Q: How can a minibinder grip a site where greasy methionines and small helical residues lie among charged side chains? The target is a DUF4878 domain-containing protein from Comamonas.

Target: MISRRTCLALGLAAGLSACFGSGPEATVKGFYAAVAAGDTDKAIGFLALQSVSANEMIMVKGKVQMMVAAGKTQIDANGGLQDVQIVSQQEQGEAALRVQLQVTFKNGKTDTDNMNLVKEKDGWKIRL

Starting binder: SAFMKVLIYFVASKEEDPYEAFEKAIREALKHEEKYDDSEKALIRKAALIVAILKKLGVSNEEFPKKAAEYVEKYKKEDSLEELEKEYEEVQ

This is the structural model for those sequences.
């Protein structure tokens, strides 16, 4: 019986959505979780920064730290992060998506957002 | 939220001057102004005031992201816009 490996491979975008979320959803959930934790290094890992040189990376890390601090402050003001879901998505050509998100906070408030995602070798990344 | 979009555009900017990068991020967010309500527009104005205050204070490009993060924390309440406007007028 080899269908389980094939099913898992075919389901990275779709089948894992049924159990643990798809690749795109795992990326957006992981990013928001890193922001909620105030973990700038982890948040950076979800961004498409391949073209950023070592010299530029210091400024980029500082900018991401600002974004994480602001996001964490907002999340904490709403009691914490409860959920992040992709509610719709559009293909933007091969290996690129535009996704619409619903962010739910523990106080019951929701927020919506949009992101561009690109598929890289090691997974989906948020393209800024 | 609109404020998070400003910050995302700021991080994505290729502009070397972080003040110009933040101003471009604000302009990019404002392209969809009819989609933002009055409270969201106020958050974008808050971002613009933070940049303006740090410029008046002479905050270096290297220190800007850290100082901006501190101002975001200091003025995190949604209704803090008047307080920020007062600081802008007082800083010279």

A: It must bury nonpolar surface without stranding charges away from water, and the starting binder has no reliably placed binding mode. Every structure here, like every gain, loss or neutral effect, is computed rather than measured.

Q: How does the binder mutation Phe3→Tyr, in helix 1, alter the interaction?

A: The predicted interaction is enhanced, making this the running best. The binder now has a defined pose, with Tyr3 against target Ala70 and Gln74. Its hydroxyl may suit this partly polar spot.

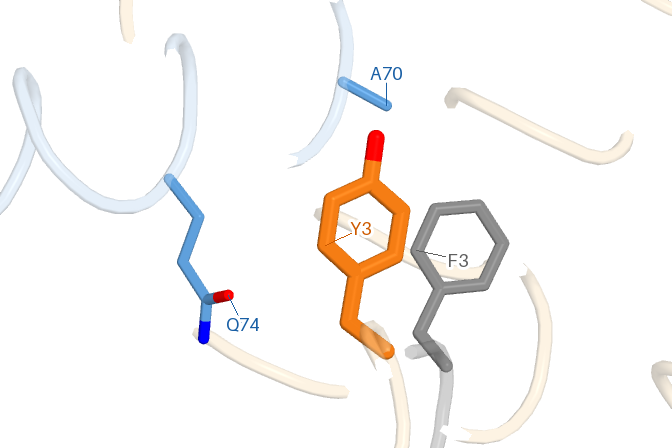
Phe3→Tyr beside target Ala70 and Gln74, with the old side chain gray, the new one orange and target residues blue. These views use one predicted model apiece and draw its polar contacts as dashes; a bond that most other predictions lack is treated as absent in the text.

Q: In which direction does Ser1→Gln/Tyr3→His/Pro65→Val push binding?

A: Sharply downward in the prediction, and the pose becomes uncertain. Previously, Ser1 hydrogen-bonds to target Gln74 and Thr112, Tyr3 packs nearby, and Pro65 in helix 4 meets target Met59 and Gly62. Any of these replacements could be responsible.

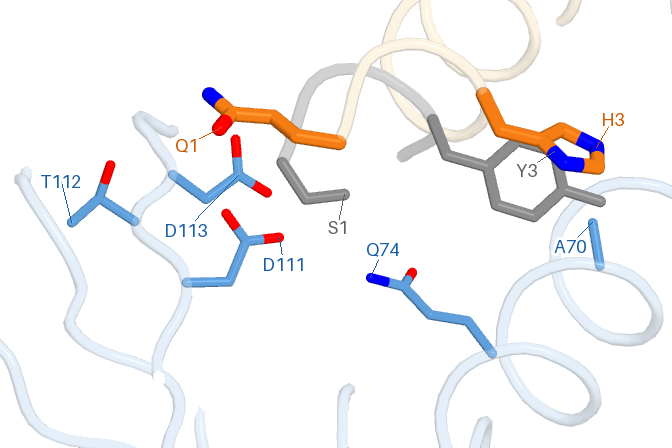
Ser1→Gln/Tyr3→His near target Ala70, Gln74 and Thr112.

Q: Could Leu7→Met/Ala68→Gly boost affinity over the running best?

A: Yes, a large boost is predicted, and both carry forward. In helix 1, Met7 keeps leucine's contacts with target Met67 and Ala70 and adds Met66, from which helix 4's Gly68 largely withdraws. Binder Met4 gains target Met67 and Gly71, while binder Pro18 gains target Met59. Glycine may make room for flexible methionine, but neither mutation is isolated.

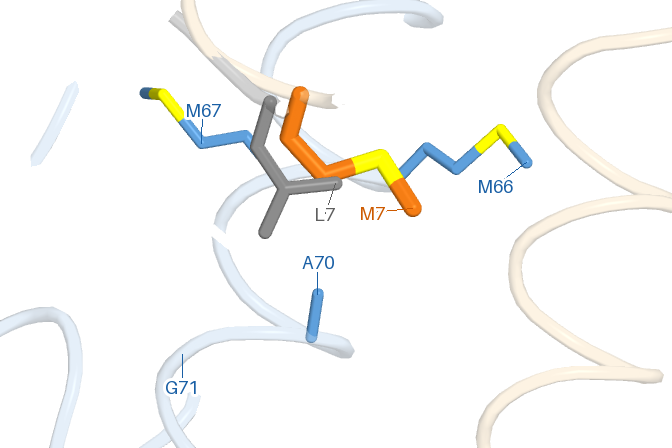
Leu7→Met with target Met66, Met67, Ala70 and Gly71.

Q: Is Ser80→Lys, in helix 5, a gain or a loss?

A: A large predicted loss, so serine stays. Neither residue touches the target consistently, and the contacts offer no explanation.

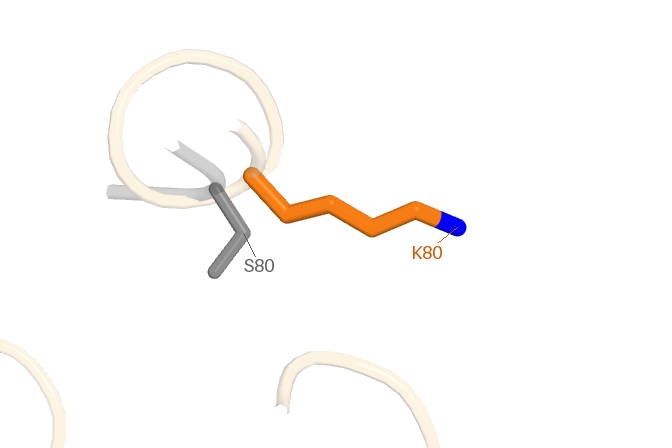
Ser80→Lys, with no target residue close enough to draw.

Q: What does Val11→Arg, in helix 1, do to the interaction?

A: The modelled interaction is greatly diminished. Valine nestles among target Lys63, Val64, Met67 and Leu128. Arginine keeps the latter two, adding a salt bridge to target Asp113 and a hydrogen bond to Asn114's backbone, but binder Met4 and Met7 lose contacts with the target helix. The polar gains apparently cannot repay the disturbed packing.

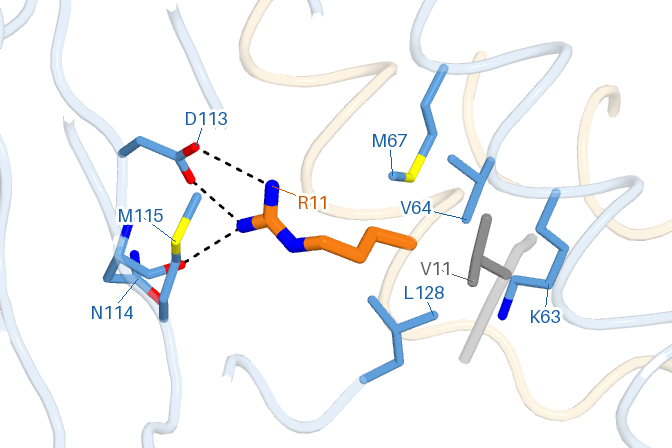
Val11→Arg among target Lys63, Val64, Met67, Asp113 and Leu128.

Q: Which way does Met7→Phe/Phe10→Thr move binding?

A: Far downward, by prediction. Phe7 keeps methionine's partners, while Thr10 retains a backbone hydrogen bond to target Lys63 but loses the ring's packing against Lys63 and Met66. That loss is a plausible cause, though Phe7 may also fit poorly.

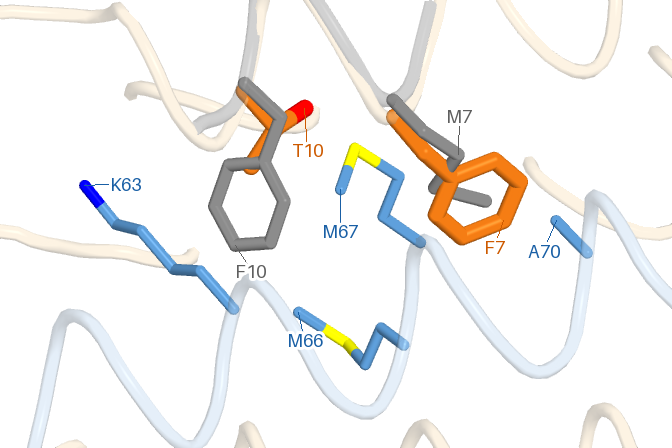
Met7→Phe/Phe10→Thr with target Lys63, Met66, Met67 and Ala70.

Q: Might Ala12→Glu/Glu62→Ile strengthen binding?

A: No, predicted binding falls steeply. Position 12 in helix 1 still meets target Leu128, now setting a charge against a hydrocarbon, which is probably costly. In helix 4, Ile62 loses glutamate's faint contact with target Met59.

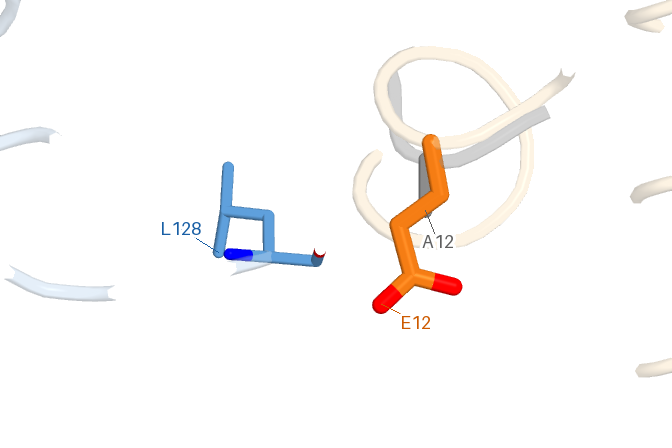
Ala12→Glu beside target Leu128.

Q: Does Met7→Gln/Phe64→Tyr come out as a gain or a loss?

A: A heavy computed loss, with no dependable pose. In the running best, Met7 lies against target Met66, Met67 and Ala70, and helix 4's Phe64 grazes that same Met66. Both mutations add polarity where the target seems to prefer nonpolar partners.

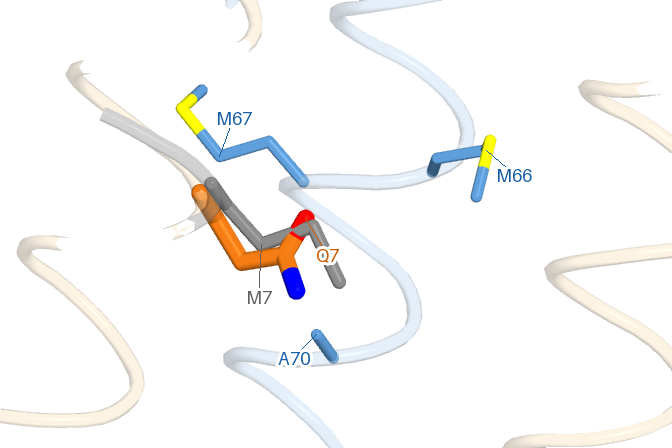
Met7→Gln with target Met66, Met67 and Ala70.

Q: How does Ser13→Val/Glu15→Ser/Phe64→Val change the interaction?

A: It is predicted to weaken greatly. In the loop after helix 1, Val13 gains a backbone hydrogen bond to target Lys63, which position 15 still only brushes. Val64 loses touch with target Met66, the pose shifts, and binder Met4 leaves target Gly71. The individual effects cannot be separated.

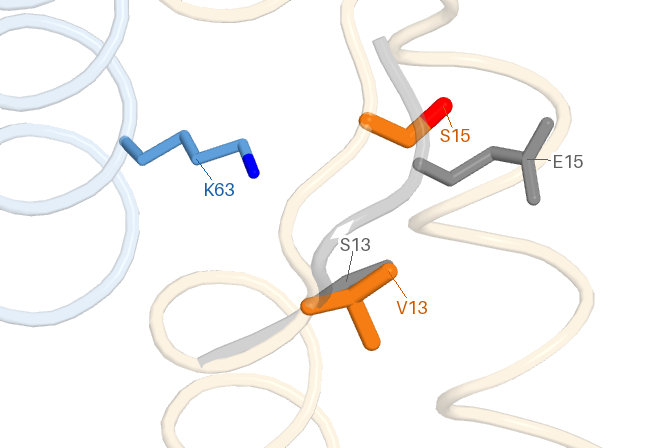
Ser13→Val/Glu15→Ser near target Lys63.

Q: Where does Ile8→Met/Arg27→Lys/Val72→Ile send binding?

A: Upward in the prediction, and all three join the running best. Ile8 only skims the target, whereas Met8 packs against its Met115 and Leu128. In helix 4, Ile72 adds target Met66 to valine's Ala69 and Ala70. Binder Lys5 gains a salt bridge to target Asp113, while position 27 in helix 2 stays off the interface. Longer nonpolar side chains plausibly fill spare room, though the credit belongs to the set.

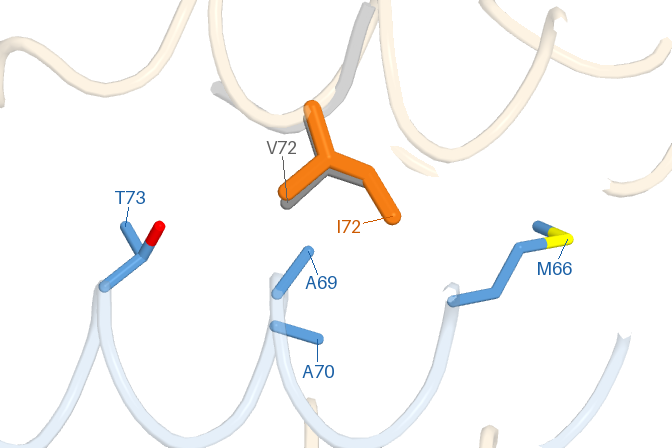
Val72→Ile with target Met66, Ala69, Ala70 and Thr73.

Q: Could Val11→Asp/Pro65→Ile/Ala69→Phe raise affinity?

A: No, expected affinity drops sharply, and no clear pose remains. Aspartate brings charge into valine's largely nonpolar niche. Binder Pro65 and Ala69 normally sit against the target helix around Met66, so bulkier replacements may crowd it.

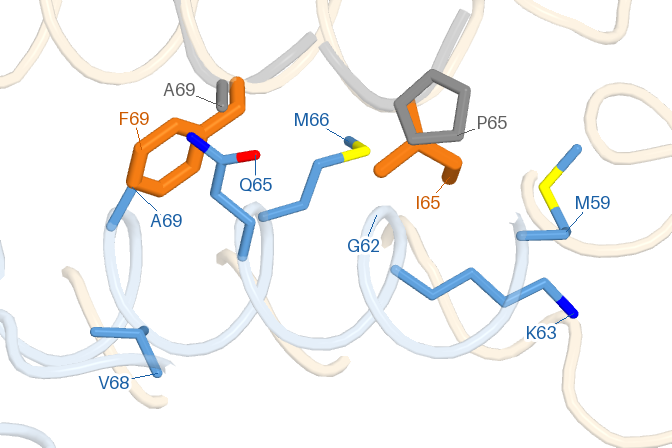
Pro65→Ile/Ala69→Phe laid onto the earlier design's pose, near target Met59, Gly62, Gln65 and Met66.

Q: Is Val11→Gly a gain or a loss for binding?

A: A large predicted loss. Glycine loses target Val64 and scarcely reaches Lys63, Met67 and Leu128. It probably leaves a hollow and may loosen helix 1. Together with the arginine and aspartate rounds, this suggests a need for compact nonpolar bulk.

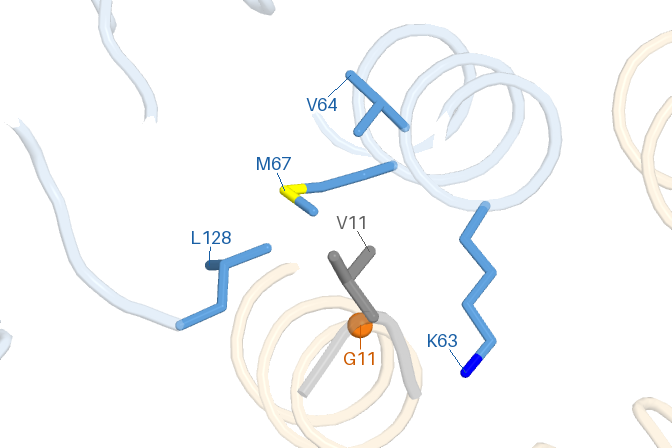
Val11→Gly among target Lys63, Val64, Met67 and Leu128.

Q: How does Lys46→Ala/Lys66→Glu/Lys77→Ala affect the interaction?

A: The computed interaction is diminished. These positions, in helix 3, helix 4 and a loop, make no lasting target contact before or after, yet binder Lys5 loses its salt bridge to target Asp113. The binder's more negative charge might act indirectly.

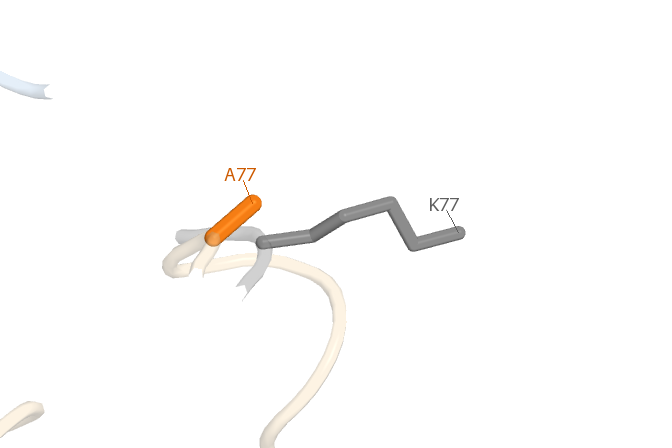
Lys77→Ala, with no target residue near enough to show.

Q: In which direction does Glu73→Lys, in helix 4, take binding?

A: Predicted binding stays about level, so glutamate remains. Lysine reaches target Ala69, which glutamate does not, but the added contact brings no evident benefit.

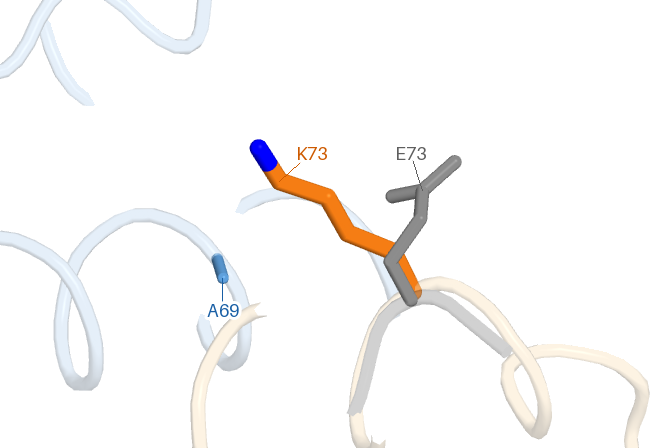
Glu73→Lys beside target Ala69.

Q: Could Ala48→Ser, in helix 3, improve binding?

A: No, it is expected to change little, and alanine is kept. Neither side chain engages the target steadily.

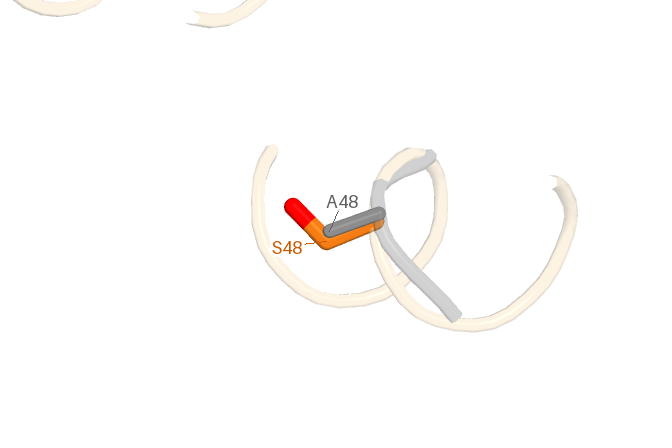
Ala48→Ser, with no target residue within drawing range.

Q: Would you call Phe22→Leu/Lys77→Ala a gain or a loss?

A: A wash in the prediction, and neither is adopted. In helix 2, Leu22 only grazes target Met66, where phenylalanine packs. Binder Met4 trades target Gly71 for Val35, and position 77 stays out of contact. The ring at 22 appears dispensable here.

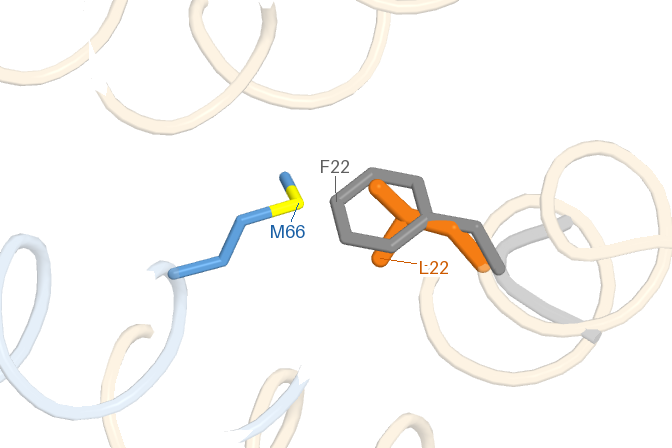
Phe22→Leu beside target Met66.

Q: Which design is best overall?

A: The one carrying Phe3→Tyr/Leu7→Met/Ile8→Met/Arg27→Lys/Ala68→Gly/Val72→Ile. It is predicted to bind far better than the start, with a confidently modelled interface.

Its sequence: SAYMKVMMYFVASKEEDPYEAFEKAIKEALKHEEKYDDSEKALIRKAALIVAILKKLGVSNEEFPKKGAEYIEKYKKEDSLEELEKEYEEVQ

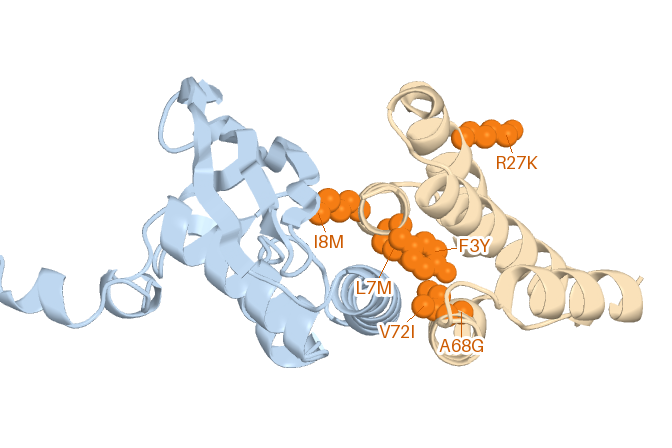
The final complex, with the target pale blue, the binder pale orange and side chains that differ from the start as orange spheres.

Q: What does this target want from a binder?

A: The predictions favor close nonpolar packing around target Met66 and Met67, extending to Met115 and Leu128. Binder helix 1 supplies much of it: Tyr3 at the polar edge, flexible methionines at 4, 7 and 8, aromatic Phe10, compact Val11 and small Ala12. Helix 4 follows the target helix with Phe64, Pro65, Ala69 and Ile72, keeping glycine at 68. Around this core, binder Ser1 hydrogen-bonds to target Gln74, and binder Lys5 and Asp37 pair with target Asp113 and Lys109, respectively.

The predictions most clearly disfavor putting a charge at binder position 11 or removing its side chain. Combined mutations also suggest avoiding polar replacements at 7, 10 and 12 and extra bulk at 65 and 69. Above all, they favor preserving the central packing over adding polar contacts at its expense.